# Designing an antibody Fv against mannose-6-phosphate isomerase

The target, mannose-6-phosphate isomerase from Pseudomonadota: MPHPMKLSRADWLRGPDRWRGHVDGARFGAGVTVLFYATETVGEGPKLHVHTYDEIFVIRQGRARFTIGDETIDAEEGDVLFGPANVPHKFVNLGPGRLDTVDIHHSPEWVQTNLE

The starting antibody: VH: EVKLHQSGAELVNPGASVKISCKAPGYSNDLLILEWVKQRPGHGLEWIGEIAINVGVTNYNEKFKDKATFTADTSSNTAYMQLSSLTSDDSAVYYCAKYTFKYWGQGTTVTVSS VL: DIELTQSPSSMYASLGERVTITCKASQDIYEELNWFQQKPGKSPKTLIYHATTLEDGVPSRFSGSGSGQDYSLIISSLEFEDMGIYYCLQDFSILFTFGGGTKLELK

In silico complex, binder last:
Amino acid sequence: MPHPMKLSRADWLRGPDRWRGHVDGARFGAGVTVLFYATETVGEGPKLHVHTYDEIFVIRQGRARFTIGDETIDAEEGDVLFGPANVPHKFVNLGPGRLDTVDIHHSPEWVQTNLE
Amino acid sequence: EVKLHQSGAELVNPGASVKISCKAPGYSNDLLILEWVKQRPGHGLEWIGEIAINVGVTNYNEKFKDKATFTADTSSNTAYMQLSSLTSDDSAVYYCAKYTFKYWGQGTTVTVSS
Amino acid sequence: DIELTQSPSSMYASLGERVTITCKASQDIYEELNWFQQKPGKSPKTLIYHATTLEDGVPSRFSGSGSGQDYSLIISSLEFEDMGIYYCLQDFSILFTFGGGTKLELK
Repeated sequence: MPHPMKLSRADWLRGPDRWRGHVDGARFGAGVTVLFYATETVGEGPKLHVHTYDEIFVIRQGRARFTIGDETIDAEEGDVLFGPANVPHKFVNLGPGRLDTVDIHHSPEWVQTNLE
Repeated sequence: EVKLHQSGAELVNPGASVKISCKAPGYSNDLLILEWVKQRPGHGLEWIGEIAINVGVTNYNEKFKDKATFTADTSSNTAYMQLSSLTSDDSAVYYCAKYTFKYWGQGTTVTVSS
Repeated sequence: DIELTQSPSSMYASLGERVTITCKASQDIYEELNWFQQKPGKSPKTLIYHATTLEDGVPSRFSGSGSGQDYSLIISSLEFEDMGIYYCLQDFSILFTFGGGTKLELK
């Protein structure tokens, strides 16, 4: 019987913030990739980009302003957003304080085309 | 604290195969991804690929897809890399490392006789 | 695959000198760049992860910088023990790649 797989934070962490990194499903045969994004800086966030796959954003803490296609959506702790495949998006920390998200890519790998 | 122990040095004939082991003692309950790396004298580090021991999923550098085969024994937390059809270009030190490369094995020297 | 072009491939430097080693990626890797030191006969050792974060126990004379495609490792004042080979590694992709290495030798 296959054993469950656990990666600890130390295994996926990609920065000084304790909640920045990613776990690509291709490493263990899953069809999704989980990204952790966090910032203490108001106005900071990923620049405009696009994926060939769907993305779901979970706001774990704070407030964010999303641009998805031509729409602007303000989101707060507990909100879940959908970014459709091939639709450009970005988001920024609206503040006050920390923004913390879990972003689920419907892909075994993180693949990104920057537009800005 | 985490120690990866690799099997000993190998002297092998051209055309033969060799199997290198990498054991991570104390990992009986955790999923473990082990990375394999090649280092030839005078050459840098090359990533060969990885295996997620508990589920057997492998990812290979395309350059090594016909050279290396990964297997694992989940009960002993041991990963194996078999190198086939050996040539002098395969003479190298081979490392295993834990995913994120913070913990490395001691290396296994493979020498393919000429 | 994401290529990492590391420069220089080798260099000589004096004790106390500031040393800079560069690593250029073929695409944006979002600061997912690590630096390793390898001393003769030893396994590689992590110096810096996520482009700028020092690994525990690494002397503060080491620092990293960069974003996008362009990254640097800096030794502010070279010491005798810093001799060895330095490698960058990108861990953005599941297909990891190393830079070609930089051999650092003391004058």

Numbering is sequential along each chain. Antibody residues carry VH or VL, and unlabelled residues belong to the target.

The site mixes charged residues, including Lys6, Asp11, Arg14, Arg27 and Glu109, with the rings of His22, Phe28 and Trp110. All structures and outcomes here are computed predictions, so real binding may differ. Each design is compared with its parent, the best design so far.

## Threonine in place of VH Asp30, glutamine in place of VH Ile33, leucine in place of VH Val55

Q: VH Asp30 forms a salt bridge with Lys6, VH Ile33 touches Arg27, and VH Val55 meets Phe28. What does replacing them do?

A: The design ranks far lower. Its placement on the target is too uncertain for contacts to explain why.

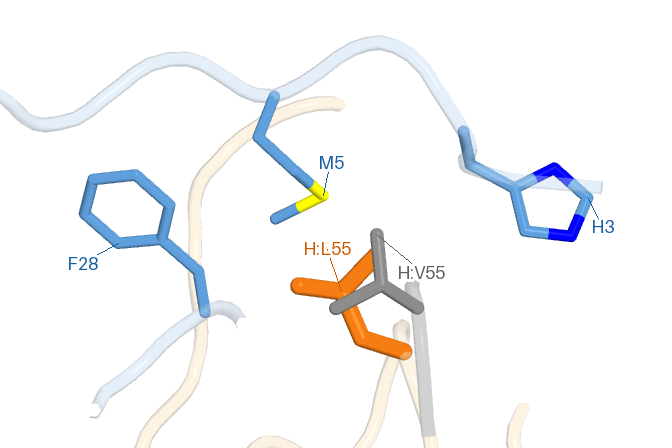
Leucine in place of VH Val55 (old side chain gray, new orange), with target His3, Met5 and Phe28 (blue). Dashes in these pictures mark polar contacts in a single prediction; the text follows the consensus of the predictions, so the two can differ.

## Glutamate in place of VL Thr53, arginine in place of VL Leu95

Q: VL Thr53 grazes Pro16, and VL Leu95 has no lasting contact. How do charges fare here?

A: This design ranks higher and becomes the parent. VL Glu53 pairs with Arg18 and VL Arg95 with Glu109. Complementary charges probably help, although VL Glu32 loses its salt bridge to Arg14.

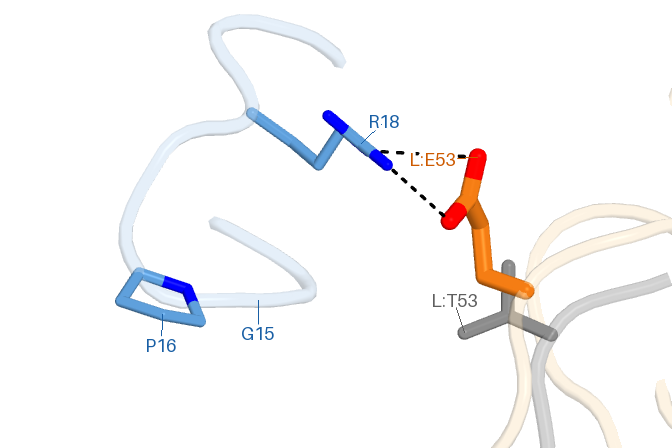
Glutamate in place of VL Thr53, with Gly15, Pro16 and Arg18.

## Lysine in place of VH Asn29, proline in place of VH Thr100, tyrosine in place of VL Glu32

Q: VH Asn29 shares a backbone hydrogen bond with Lys6, VH Thr100 touches Arg14, and VL Glu32 touches His22. What follows?

A: The ranking hardly moves, so the parent stays. VL Tyr32 reaches Arg14, Gly21, His22 and Trp110, while both new VH residues only skim the target. Gains and losses may cancel.

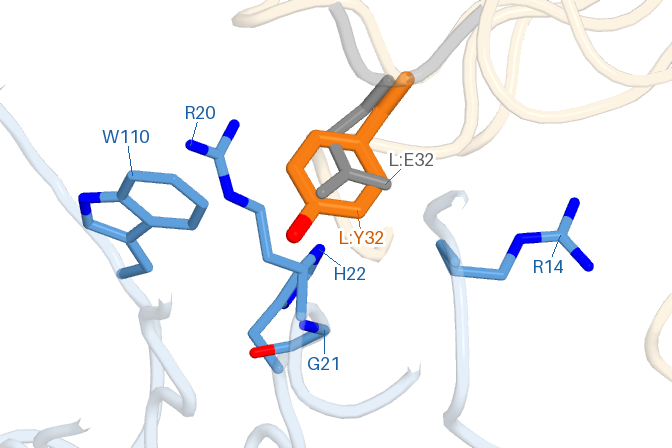
Tyrosine in place of VL Glu32, with Arg14, His22 and Trp110.

## Isoleucine in place of VH Leu31 and VH Val57, asparagine in place of VL Arg95

Q: VH Leu31 lies against Met5, Leu7 and Phe28, VH Val57 touches Arg27 and Phe28, and VL Arg95 pairs with Glu109. How does this design compare?

A: It ranks lower. Both isoleucines still contact the target, but VL Asn95 cannot form the salt bridge, a plausible cause.

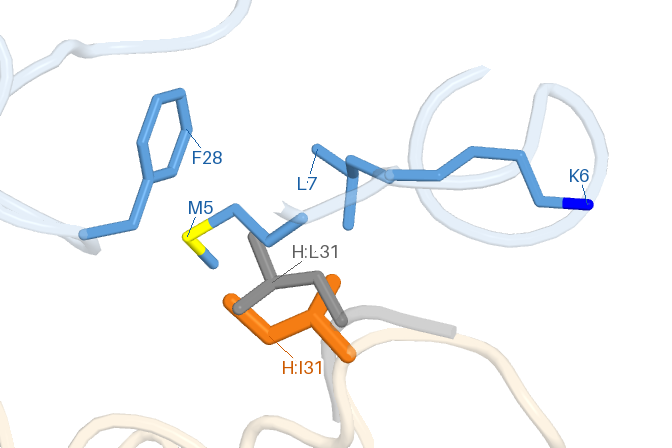
Isoleucine in place of VH Leu31, with Met5, Lys6, Leu7 and Phe28.

## Lysine in place of VH Asn29, tyrosine in place of VL Glu32, methionine in place of VL Phe92

Q: VH Asn29 bonds to the Lys6 backbone, VL Glu32 touches His22, and VL Phe92 rests on Trp110. What does this combination do?

A: It is predicted to stabilize the complex, and all three mutations carry forward. VH Lys29 has no steady partner, but VL Tyr32 contacts Arg14, His22 and Trp110, and VL Met92 contacts His22, Trp110 and Gln112. Flexible methionine may suit the neighbouring tyrosine, though this design also differs from the earlier tyrosine design in keeping VH Thr100.

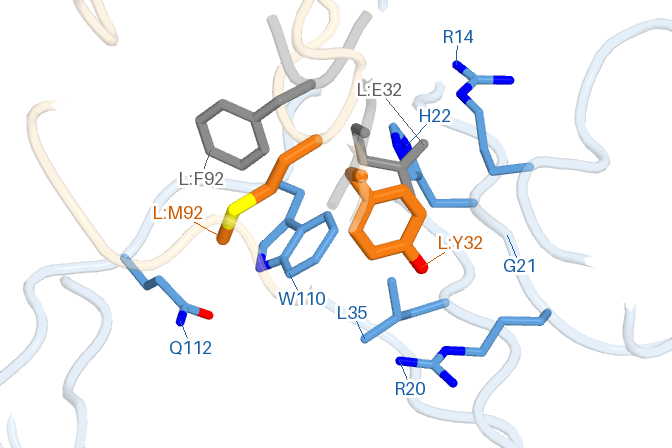
Tyrosine in place of VL Glu32 and methionine in place of VL Phe92, with Arg14, His22, Trp110 and Gln112.

## Leucine in place of VH Ile33, asparagine in place of VL Arg95

Q: VH Ile33 leans on Arg27, and VL Arg95 pairs with Glu109. Where does this design rank?

A: Far lower. VH Leu33 still touches Arg27, but the Glu109 bridge disappears again. Leucine's different branching may also matter, since VH Val55 and VH Val57 lose contacts.

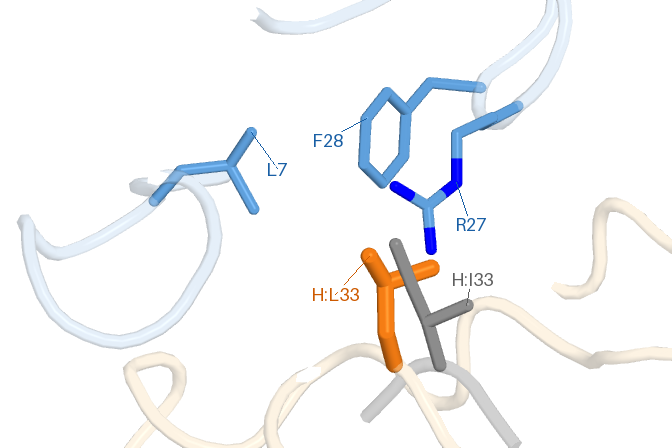
Leucine in place of VH Ile33, with Leu7, Arg27 and Phe28.

## Serine in place of VL Asp28, tryptophan in place of VL Met92

Q: VL Asp28 now pairs with Lys47, while VL Met92 lies against Trp110 and Gln112. What happens on replacing both?

A: The mutations are predicted to destabilize the complex greatly. Serine gives up the salt bridge, and VL Trp92 keeps Trp110 but misses Gln112 despite its size. Either loss could contribute.

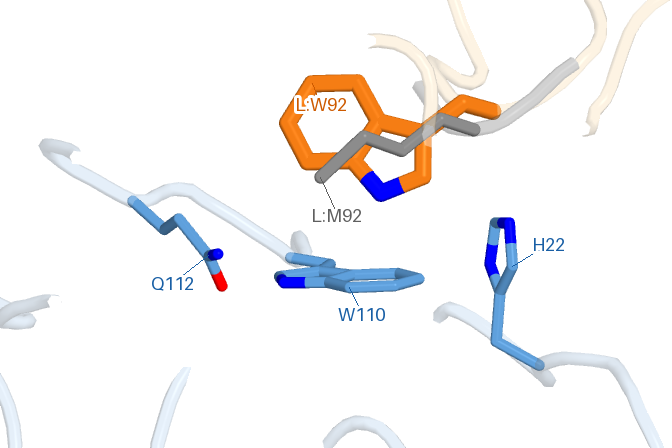
Tryptophan in place of VL Met92, with His22, Trp110 and Gln112.

## Phenylalanine in place of VH Glu35, isoleucine in place of VH Thr100, serine in place of VL Tyr49

Q: VH Glu35 pairs with Arg27, VH Thr100 hydrogen-bonds to Arg14, and framework VL Tyr49 brushes Arg14 through Pro16. What is the effect?

A: The design ranks lower. VH Ile100 meets Trp12 and Arg14, but VH Phe35 and VL Ser49 make only glancing contact. Removing an acidic partner from Arg27 is a likely cost.

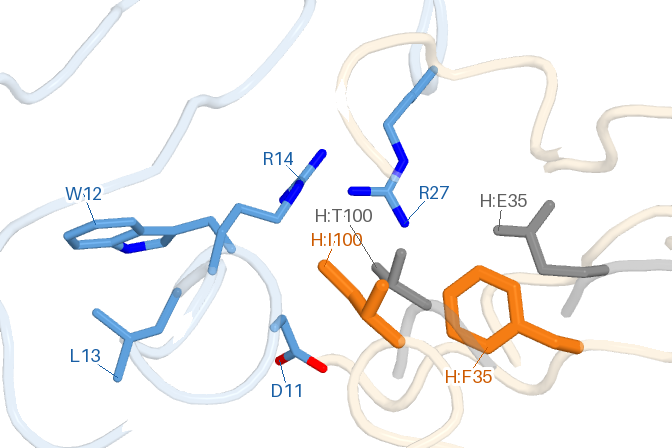
Isoleucine in place of VH Thr100 and phenylalanine in place of VH Glu35, with Trp12, Arg14 and Arg27.

## Alanine in place of VH Leu31, asparagine in place of VH Leu32, valine in place of VH Thr100

Q: VH Leu31 contacts Met5 through Leu7 and Phe28, VH Leu32 has no regular partner, and VH Thr100 bonds to Arg14. How do these replacements fare?

A: They rank higher, giving the next parent. VH Ala31 keeps a backbone bond to Lys6 and VH Lys29 gains one, while VH Asn32 and VH Val100 make little or no contact. CDR-H1 may settle better, but contacts explain the gain poorly: VH Asp30 also trades its Lys6 bridge for proximity to like-charged Asp11.

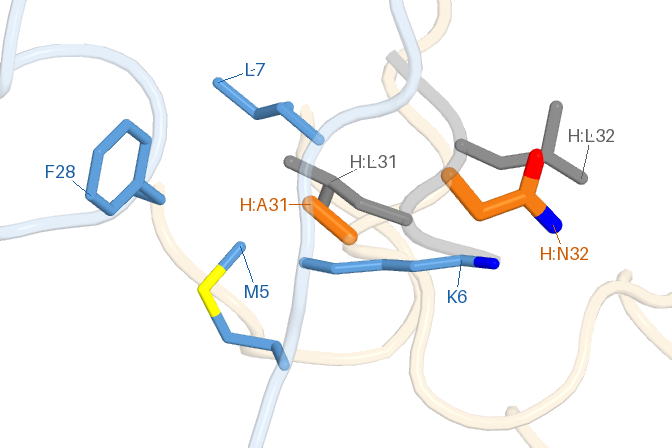
Alanine in place of VH Leu31 and asparagine in place of VH Leu32, with Met5, Lys6, Leu7 and Phe28.

## Leucine in place of VH Ile33, tyrosine in place of VL Glu53, glutamine in place of VL Asp91

Q: VH Ile33 touches Leu7 and Arg27, VL Glu53 now rests on Pro16, and VL Asp91 pairs with Arg14. What results?

A: The combination is predicted to destabilize the complex. Leucine and tyrosine preserve the packing, but VL Gln91 offers Arg14 a hydrogen bond without a countercharge, probably a poorer match.

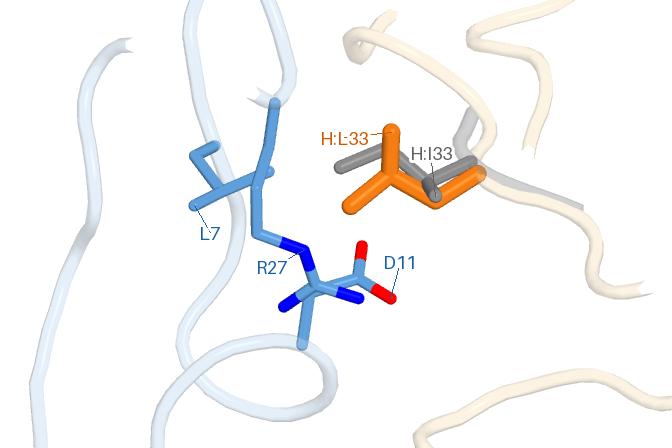
Leucine in place of VH Ile33, with Leu7, Asp11 and Arg27.

## Tyrosine in place of VH Asp30, phenylalanine in place of VL Tyr32 and VL Tyr49

Q: VH Asp30 sits near Asp11, VL Tyr32 contacts Arg14, His22 and Trp110, and VL Tyr49 skims Arg14 through Pro16. How does the ranking respond?

A: The design ranks lower. VL Phe32 keeps those contacts, VL Phe49 meets Pro16, and VH Tyr30 touches Lys6. However, both backbone bonds to Lys6 vanish, perhaps outweighing any relief of repulsion.

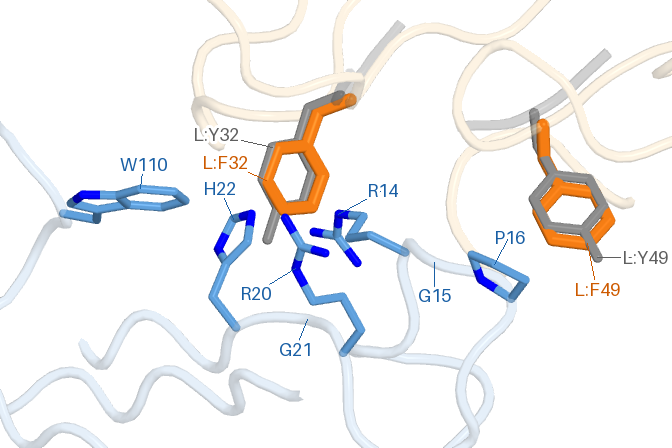
Phenylalanine in place of VL Tyr32 and VL Tyr49, with Arg14, Pro16, His22 and Trp110.

## Leucine in place of VH Ile33, arginine in place of VL Tyr49, asparagine in place of VL Asp91

Q: VH Ile33 meets Leu7 and Arg27, VL Tyr49 grazes Arg14 through Pro16, and VL Asp91 pairs with Arg14. What should we expect?

A: A large predicted destabilization. VH Leu33 adds contact with Asp11, VL Arg49 finds no partner, and VL Asn91 loses the salt bridge. A more positive surface probably suits Arg14 poorly.

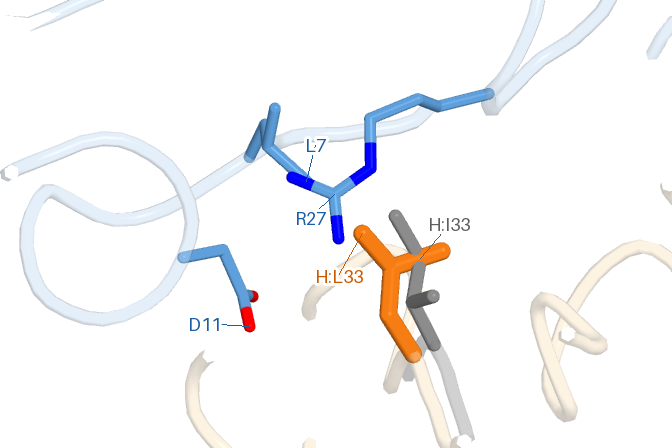
Leucine in place of VH Ile33, with Leu7, Asp11 and Arg27.

## Isoleucine in place of VH Asp30, phenylalanine in place of VH Asn59 and VL Tyr32

Q: VH Asp30 neighbours Asp11, VH Asn59 bonds to the Ala26 backbone, and VL Tyr32 touches Arg14, His22 and Trp110. How do nonpolar replacements compare?

A: They rank lower. All three touch the target, but VH Phe59 cannot make asparagine's hydrogen bond, and both Lys6 backbone bonds disappear again. The added packing apparently fails to compensate.

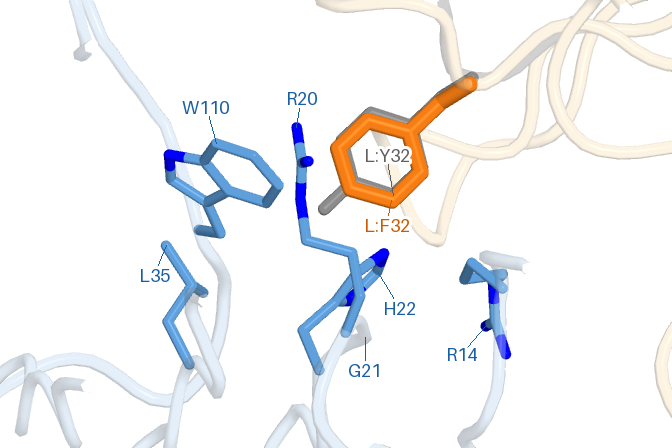
Phenylalanine in place of VL Tyr32, with Arg14, His22 and Trp110.

## Leucine in place of VH Tyr99, phenylalanine in place of VL His50

Q: VH Tyr99 covers Ala10 and Asp11, and VL His50 lies along Arg14 through Pro16. Does exchanging them matter?

A: The ranking is essentially unchanged, and the parent stays. Both replacements keep those contacts, with VL Phe50 adding Arg20, which suggests some tolerance here.

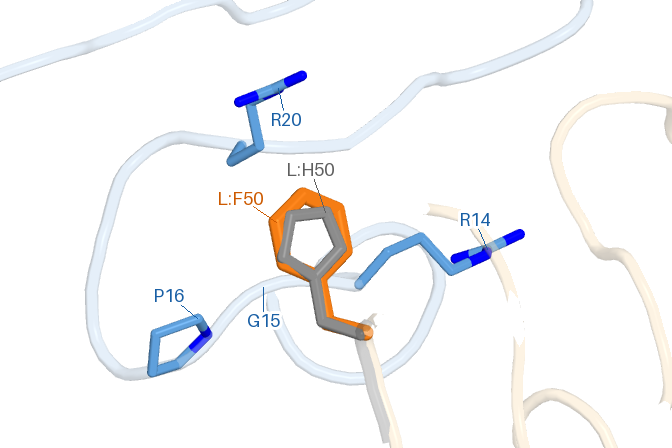
Phenylalanine in place of VL His50, with Arg14, Gly15, Pro16 and Arg20.

## Glycine in place of VL Tyr30, serine in place of VL Asp91, tyrosine in place of VL Phe96

Q: VL Tyr30 bonds to the Lys47 backbone, VL Asp91 pairs with Arg14, and VL Phe96 brushes Arg14 and Arg27. Where does this design land?

A: Lower than the parent. VL Tyr96 hydrogen-bonds to Arg14, but VL Gly30 scarcely reaches the target and VL Ser91 keeps only backbone bonds. Lost salt bridges to Arg14 and Lys47 may explain the drop.

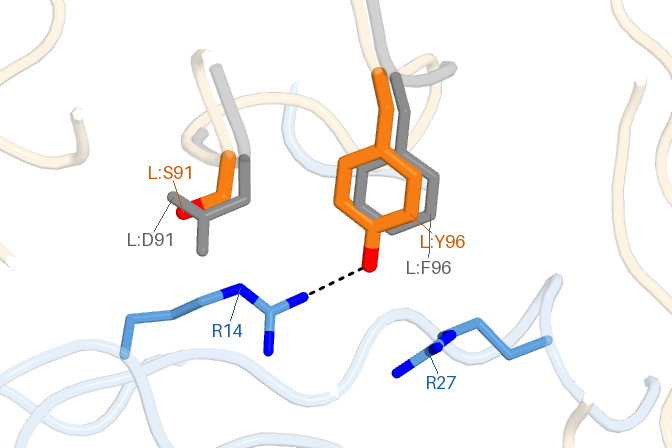
Serine in place of VL Asp91 and tyrosine in place of VL Phe96, with Arg14 and Arg27.

## The resulting antibody

The best design, which ranks far higher than the start: VH: EVKLHQSGAELVNPGASVKISCKAPGYSKDANILEWVKQRPGHGLEWIGEIAINVGVTNYNEKFKDKATFTADTSSNTAYMQLSSLTSDDSAVYYCAKYVFKYWGQGTTVTVSS VL: DIELTQSPSSMYASLGERVTITCKASQDIYEYLNWFQQKPGKSPKTLIYHATELEDGVPSRFSGSGSGQDYSLIISSLEFEDMGIYYCLQDMSIRFTFGGGTKLELK

It carries VH Lys29, VH Ala31, VH Asn32, VH Val100, VL Tyr32, VL Glu53, VL Met92 and VL Arg95, and its interface is confidently predicted.

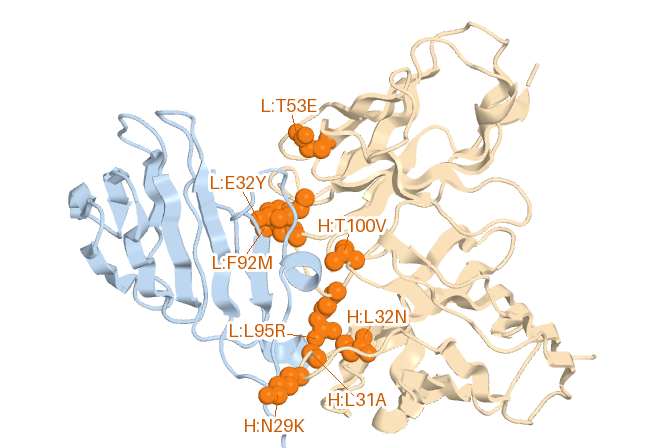
The final complex, with the target pale blue, the antibody pale orange and mutated side chains as orange spheres.

## What this target wants

Because mutations come in groups, individual roles are inferred. The predictions favor complementary charges: VL Asp91 for Arg14, VH Glu35 and VH Glu50 for Arg27, VL Asp28 for Lys47, and VL Arg95 for Glu109.

They also favor aromatic VL Tyr32 and flexible VL Met92 against Trp110, branched VH Ile33 against Leu7 and Arg27, and a CDR-H1 with small VH Ala31 whose backbone bonds to Lys6.

The predictions argue against neutralizing those charged partners, putting tryptophan at VL 92, or gaining hydrophobic contact at the expense of hydrogen bonds to the target's backbone.